# Mutating a minibinder against ribosome-binding factor A

The target is ribosome-binding factor A from Gammaproteobacteria.

Target sequence: MKMSKTIKKLNDRLVIAVEKLAVQAKEELPGFARLEHSVKFDLFPGSLLVSCYFETHDDLDKAKSSEKKYQKKLHNMLMKQGILLKEPTHNLKFYVQPKTEQSA

Starting binder: MSEEEIEKEIEEMEKKARKRGFSEEAIEALKKYYRKNAKIFPDFLEELLADAKEAEEAVKNMKEWDDLFKAEGLKPLGGIAFLLKN

This is the structural model for those sequences.
Amino acid sequence: MKMSKTIKKLNDRLVIAVEKLAVQAKEELPGFARLEHSVKFDLFPGSLLVSCYFETHDDLDKAKSSEKKYQKKLHNMLMKQGILLKEPTHNLKFYVQPKTEQSA
Amino acid sequence: MSEEEIEKEIEEMEKKARKRGFSEEAIEALKKYYRKNAKIFPDFLEELLADAKEAEEAVKNMKEWDDLFKAEGLKPLGGIAFLLKN
């Protein structure tokens, strides 16, 4: 799949923003595992989804009060880069990391 | 936030923006944006206005994205149009 020069530049800026958030989340949020993002550039910026994964449900429950804080962080980082999110609470969500093993 | 609290913050924002030399058209665009986003991020616009260089850089970057998309024949991101709409 071929990406234009402009889309590659945009993608690089998204990666940088997500990496900065991951550093902060690792420092601030107990049980933080990783950030992932997905995007469909035809529908950007509304299609941007940053998924923040936690090790356990307890970790997520404790972190839930910070979800809006991280939504605001993403919004402000992207706005400084010239990217305006119209509904920023839809662009970043907290989840429990998918399990590959059976648990009780 | 109540509508009264939102309008009071808008009045304070207007005063700060005028002190920093923002045009009346820019002020109206910021007010519209704040009203749409105040329920989500009530301190958002105060942070934007705390550093006039950051605010100017954000607008400059929005213009650059629209120009780059236009130059490649792509649909613009629309950030500058949304922010500059009166």

All structures and outcomes here are computed predictions, and none comes from an experiment.

1. What does F41N+E72H do to the binder's predicted affinity for the target? It lowers it, so the starting design remains the parent, the best design so far. Binder F41, in a loop, lies against target Q71, K72, H75 and P88, while binder E72, in helix 4, hydrogen-bonds to target S4 and T6. The variant cannot be placed on the target with confidence, so its contacts are unknown. Losing a broad aromatic surface is a plausible cause, but the mutations cannot be separated.

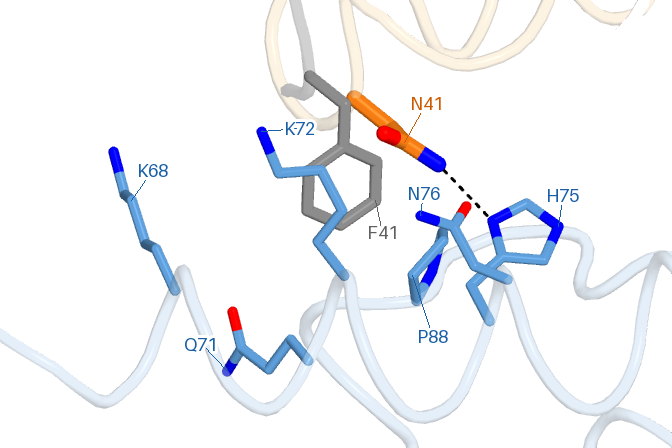
F41N near target Q71, K72, H75 and P88, with the old side chain gray, the new one orange and target residues blue. Here and below, any dashes link polar atoms that lie close in one sampled model; the text follows the consensus of the predictions, so the two can differ.

2. In predicted binding, is D43S+F44L+E47D+L74F an improvement or a regression over the parent? A regression, and it is dropped. In helix 3, L44 keeps target H75 but loses M79, and the shorter D47 keeps the salt bridge to target K72 but loses the hydrogen bond to N76. In the loops, S43 only grazes target K72, as before, and F74 adds target S4 to its contact with I7. The reduced reach of helix 3 may explain the loss.

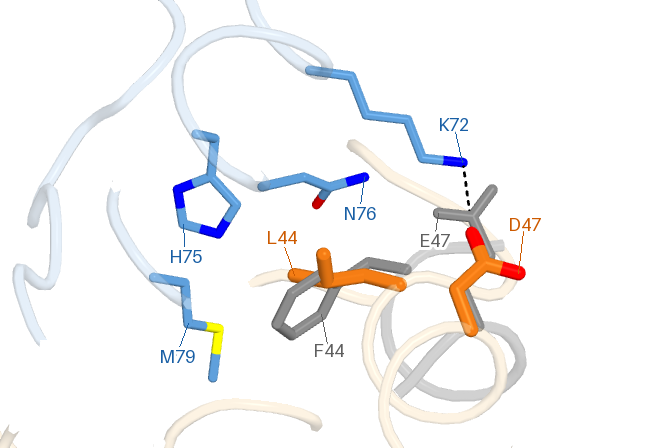
F44L and E47D beside target K72, H75, N76 and M79.

3. Is N61Q+W65L predicted to lose affinity for the target? No, it is predicted to gain a great deal, and becomes the parent. Both positions are in helix 4. W65 spreads over target T6, K9, L10, G82 and I83 and hydrogen-bonds to the Q81 backbone, whereas L65 meets just L10 and R13. Q61 trades a hydrogen bond to the target K80 backbone for bonds to R13. Elsewhere, binder Y33, Y34 and N37 gain contacts with target L85, M79 and H75, respectively. Removing the bulky tryptophan may let the whole binder settle better, though either mutation could contribute.

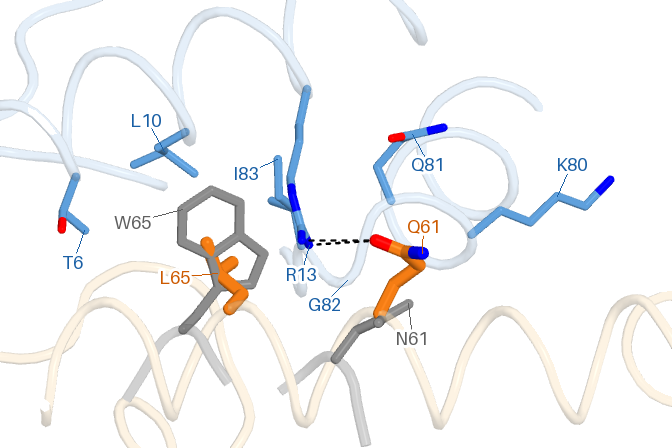
W65L and N61Q among target T6, L10, R13, K80 and Q81.

4. What is the impact of N37Q+F44Y+L77F on predicted binding strength? It decreases, and the parent stays. Q37 in helix 2 still hydrogen-bonds to target H75, and Y44 still covers target H75, N76 and M79. In its loop, F77 leaves target L10 for the target's I7, F41, D42 and F44. These contacts do not explain the decline, although a hydroxyl at 44 could be costly to bury.

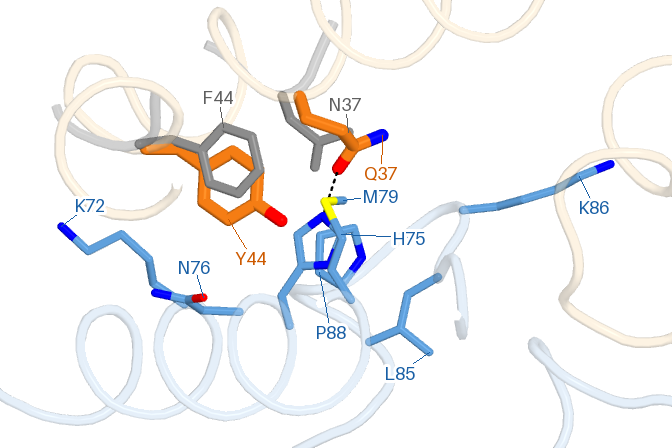
F44Y and N37Q around target K72, H75, N76 and M79.

5. Is A58Y+L77W predicted to bind the target more strongly? No, it appears to bind far more weakly and is discarded. In the parent, A58 of helix 4 touches target M79, and L77 touches target L10. The variant yields no reliable complex. Both replacements are much larger, so crowding at either site is a reasonable guess.

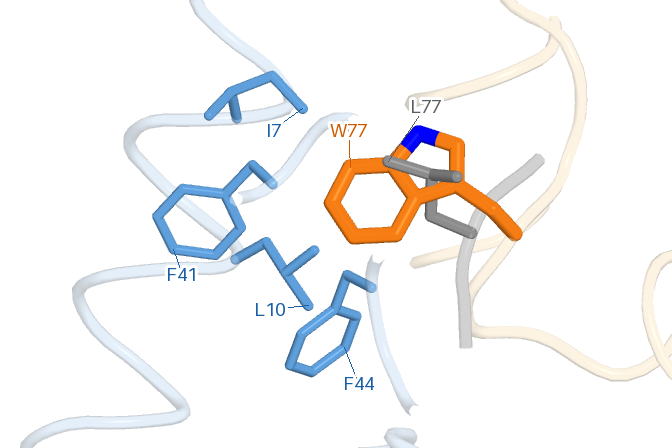
L77W near target I7, L10, F41 and F44.

6. What does Y34F do to predicted affinity? It raises it, and F34 is carried forward. This helix 2 residue rests on target M79 with or without its hydroxyl, and a plain ring probably suits the nonpolar methionine better. Nearby, binder Y33 now hydrogen-bonds to target H75, binder I40 reaches target P88 and binder D43 forms a salt bridge with target K72, while some packing by helix 3 is lost. As the only mutation, Y34F gets the credit.

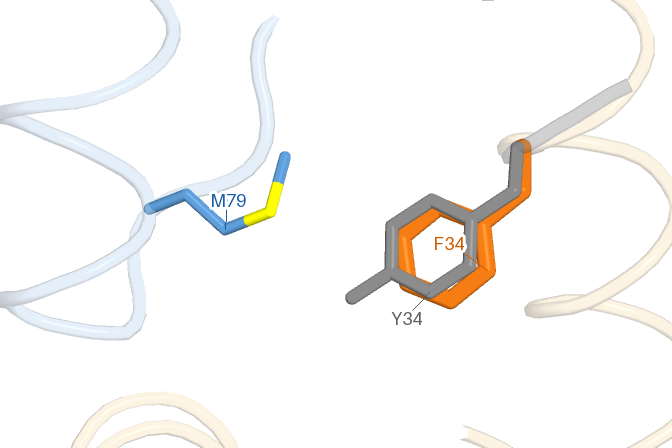
Y34F against target M79.

7. Does F44Y+G78S+I80L+F82V improve on the parent's predicted binding, or fall behind it? It falls far behind and is not kept. Y44 retains the old contacts and adds target N76. However, S78 loses the backbone hydrogen bond that the loop glycine makes with target L84. In helix 5, V82 gives up the phenylalanine's packing on target P45 and K86, while position 80 only brushes target L84 either way. The losses at 78 and 82 are likely contributors, and tyrosine at 44 remains suspect.

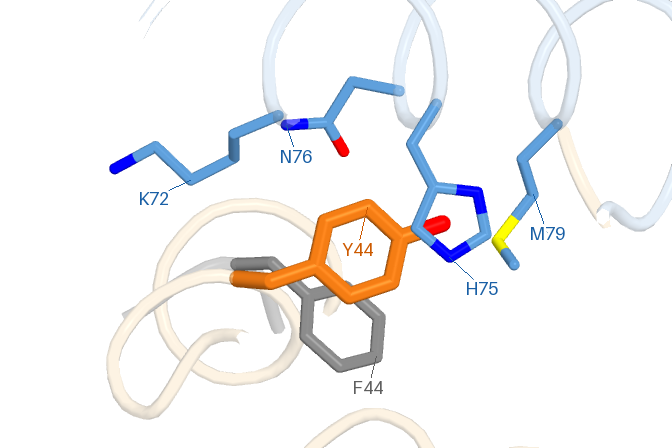
F44Y beside target K72, H75, N76 and M79.

8. Does L68Q lose predicted affinity? Yes, so leucine stays. L68 in helix 4 lies against target K9, whereas Q68 touches T6 instead. Farther away, binder D43 loses its salt bridge and binder I40 leaves target P88, though Y33 gains packing. Leucine probably suits the hydrocarbon stem of the lysine better than a polar amide does, and may help hold the binder in position.

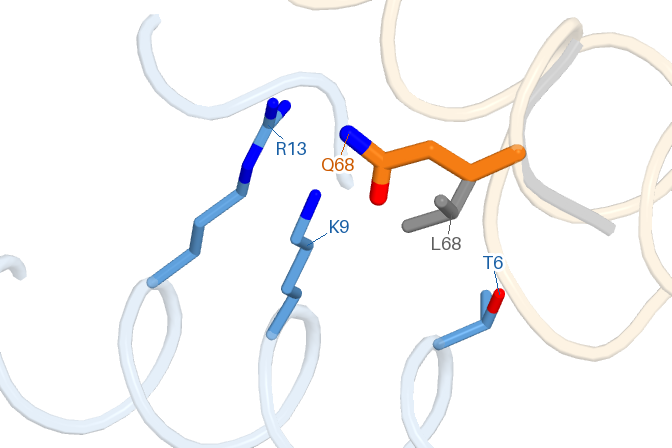
L68Q near target T6, K9 and R13.

9. How does E3K+K36E+Q61N+K85E affect predicted binding strength? It increases it, giving a new parent. Binder positions 3 and 85 have no lasting target contact before or after. E36 in helix 2 gives up the lysine's bonds to target K86 and E87. N61 regains its hydrogen bond to the target K80 backbone and keeps a backbone bond to R13. That restored bond may help, as may a more negative binder facing a lysine-rich surface, but neither is isolated. With 61 back to asparagine, W65L looks the likelier source of the gain in step 3.

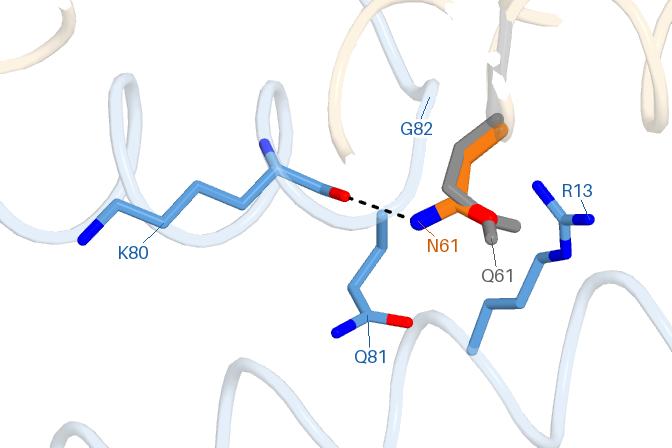
Q61N among target R13, K80, Q81 and G82.

10. Is R20Q+A52P+I80V expected to bind more strongly than the parent? Yes, it appears to, and all three mutations are kept. Position 20 in helix 1 and position 52 in helix 4 make no steady contact with the target, and V80 skims target L84 just as isoleucine does. The contacts do not account for the gain, which might come from the binder's own shape or charge.

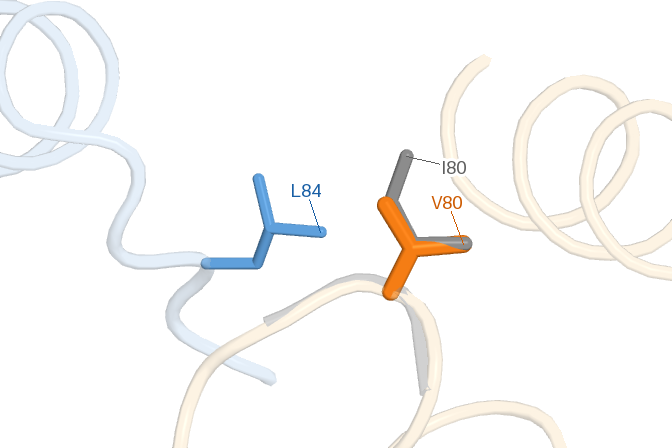
I80V next to target L84.

11. What does L65M do to predicted affinity? It leaves it about the same, and the parent stands. M65 keeps the contact with target L10 and also reaches R13, while binder L77 gains target L10 and binder I40 loses target P88. Methionine and leucine are nonpolar and similar in size, which probably makes them interchangeable here.

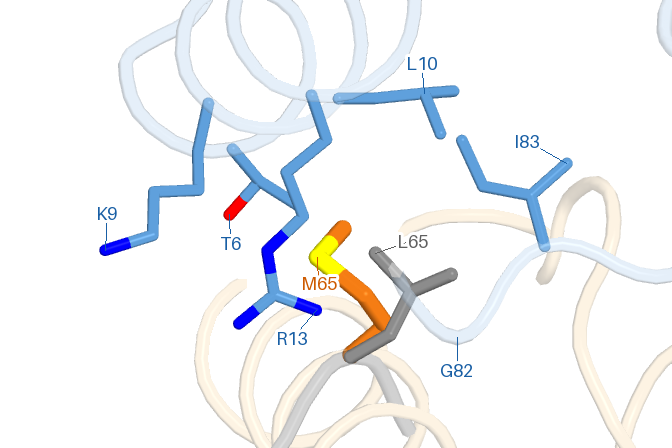
L65M near target K9, L10 and R13.

12. Is F34Y+E57N+E64F+L65I a predicted improvement or a regression? A regression, so it is set aside. Y34 still meets target M79 but restores the hydroxyl whose removal helped in step 6. In helix 4, F64 replaces a salt bridge to target R13 with packing, I65 shifts from target L10 to G82, and position 57 remains barely in reach of target K80. Binder E54 also loses its salt bridge to that lysine. Weaker charge pairing could add to the hydroxyl's cost.

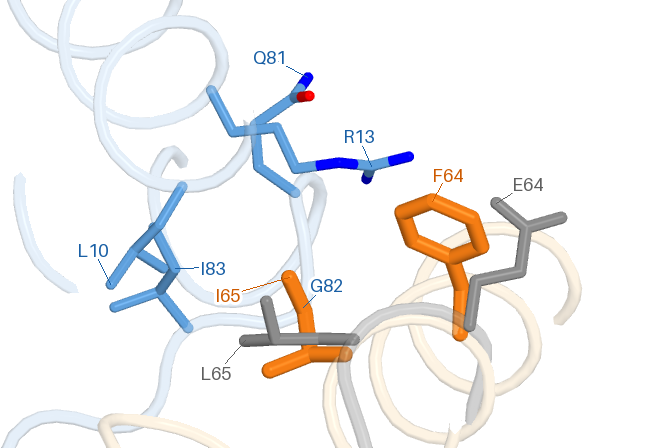
L65I and E64F near target L10, R13 and G82.

13. Is F41Q+F44Y+E72Y predicted to lose affinity? Yes, heavily, and the parent is unchanged. F41 covers target K68, Q71, K72, H75 and P88, but Q41 merely grazes H75, K86 and P88. Y44 exchanges target N76 for P88, and Y72 touches target T6 without the glutamate's hydrogen bond. Binder N37 and I40 lose their hydrogen bonds to the target too. Together with step 1, this suggests that 41 needs its ring, although both variants also alter 72.

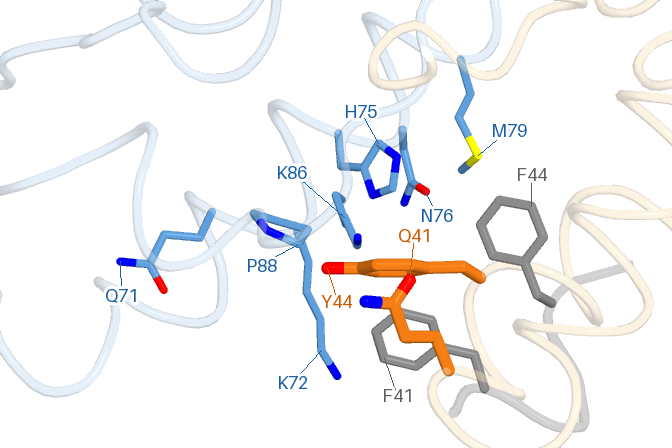
F41Q and F44Y near target Q71, K72, H75, M79 and P88, with the old binder laid onto the new pose.

14. What is the impact of E72W+G79K on predicted binding strength? It decreases sharply, and neither mutation is kept. W72 spreads over target K2, K5 and T6 but loses the hydrogen bond to T6. K79 loses the loop glycine's faint contact with target G82 and L84, and binder F44 slips off target K72 and N76. The large ring may displace the binder, or the loop may need glycine's flexibility.

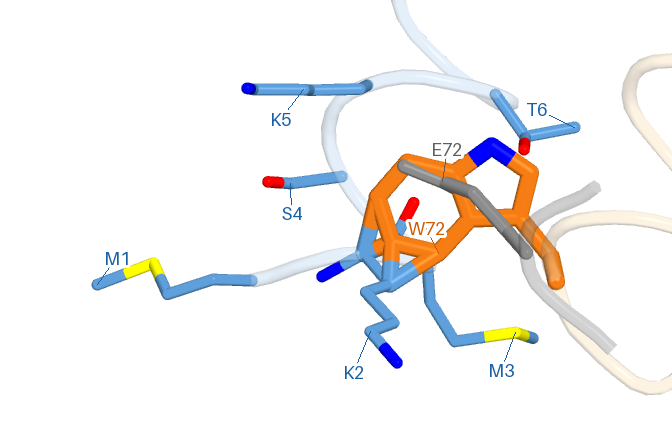
E72W beside target K2, S4, K5 and T6.

15. Is N37D+E72A predicted to bind more strongly? No, it appears comparable, so the parent is retained. D37 accepts the role of asparagine, hydrogen-bonding to target H75. A72 still touches target T6 but makes no hydrogen bond to it. Unless D37 compensates, that bond is dispensable, which points toward bulk as a problem with the earlier replacements at 72.

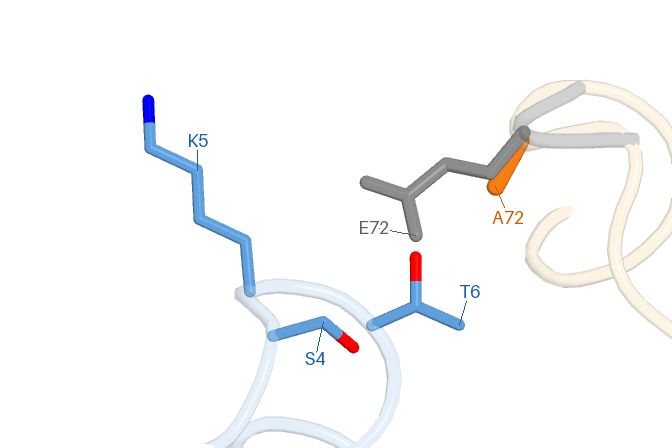
E72A beside target S4, K5 and T6.

16. What does L30I+L65F+E72I do to predicted affinity? It lowers it greatly, and the variant is dropped. I30 in helix 2 loses a marginal contact with target L84, and I72 touches target T6 without hydrogen-bonding. F65 extends from target L10 to K9, R13 and G82, much like the original tryptophan, while binder N61 and L68 lose backbone hydrogen bonds to the target. An aromatic ring at 65 may wedge helix 4 out of place, though either isoleucine could share the blame.

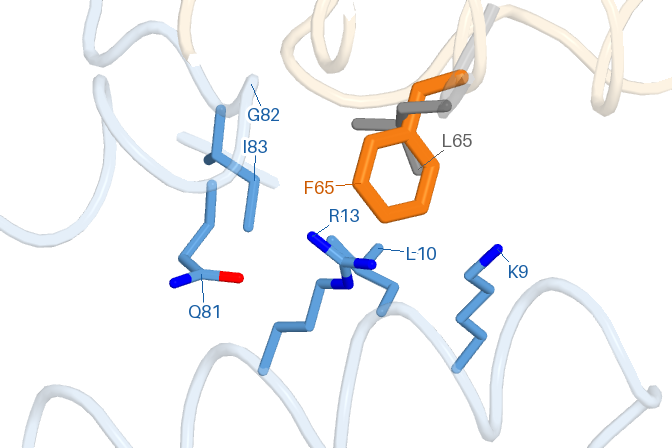
L65F among target K9, L10, R13 and G82.

17. In predicted binding, is F44M+L77I an improvement or a regression? Neither; it performs on par, and the parent stays. M44 loses target K72 but keeps H75, N76 and M79, the last of which leucine misses in step 2. I77 adds the target's L10 and F41 to its contact with target F44. Binder position 44 seems to need nonpolar reach more than a ring.

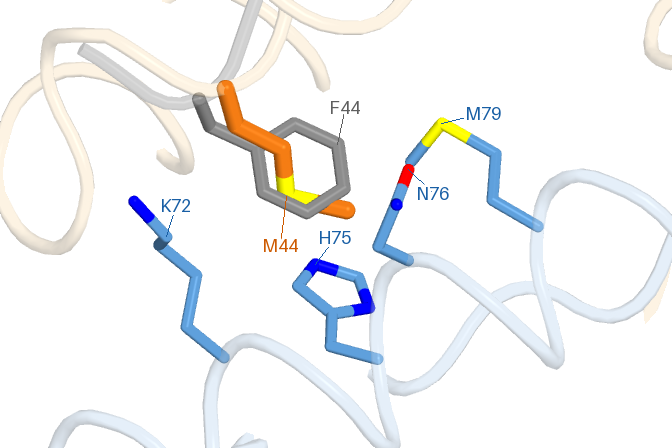
F44M against target K72, H75, N76 and M79.

18. Does N61L+L77A lose predicted affinity? No, it is about preserved, and the parent is kept. L61 cannot hydrogen-bond to the target K80 backbone, but it retains the backbone bond to R13 and packs against R13 and Q81. The small A77 still touches target F44. Neither original side chain appears essential, although opposing effects could cancel.

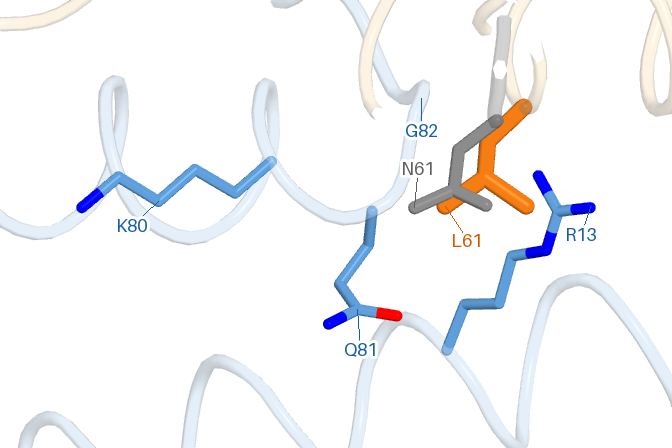
N61L among target R13, K80, Q81 and G82.

The best design is the one from step 10, which has a confidently modelled interface and is predicted to bind far better than the start. It carries E3K+R20Q+Y34F+K36E+A52P+W65L+I80V+K85E.

Final binder: MSKEEIEKEIEEMEKKARKQGFSEEAIEALKKYFRENAKIFPDFLEELLADPKEAEEAVKNMKELDDLFKAEGLKPLGGVAFLLEN

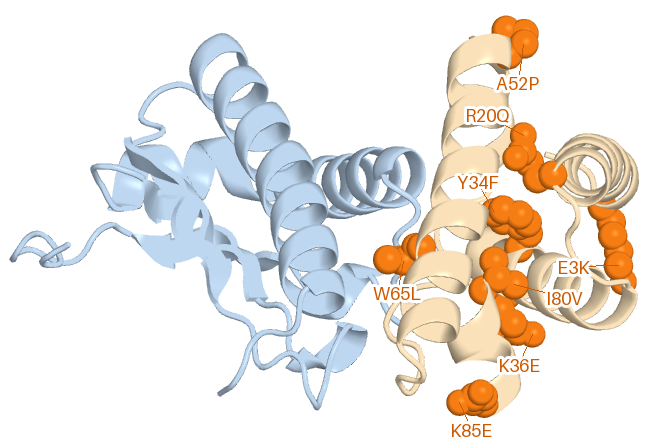
The whole final complex, with the target pale blue, the binder pale orange and side chains that differ from the start as orange spheres.

For this target, the predictions favor nonpolar cover over its H75, M79 and P88. On the binder, that means phenylalanine at 34 and 41 and phenylalanine or methionine at 44, alongside Y33, with asparagine or aspartate at 37 to hydrogen-bond to target H75. Along helix 4, they favor leucine or methionine at 65 against target L10, and leucine at 68 against target K9. Binder D43, E47, E54 and E64 pair with target K72, K80 and R13, while binder G78 and F82 hold target L84, P45 and K86, though none of these is tested alone.

Binder positions 61 and 77 appear more forgiving, and 72 accepts glutamate or alanine. The predictions argue against tyrosine at 34 and glutamine at 68. On evidence from combined mutations, they also disfavor polar amides at 41, tyrosine at 44, aromatic rings at 65, 72 or 77, and replacing the glycines at 78 and 79. Side chains that fit their site generally fare better than larger ones that touch more of the target.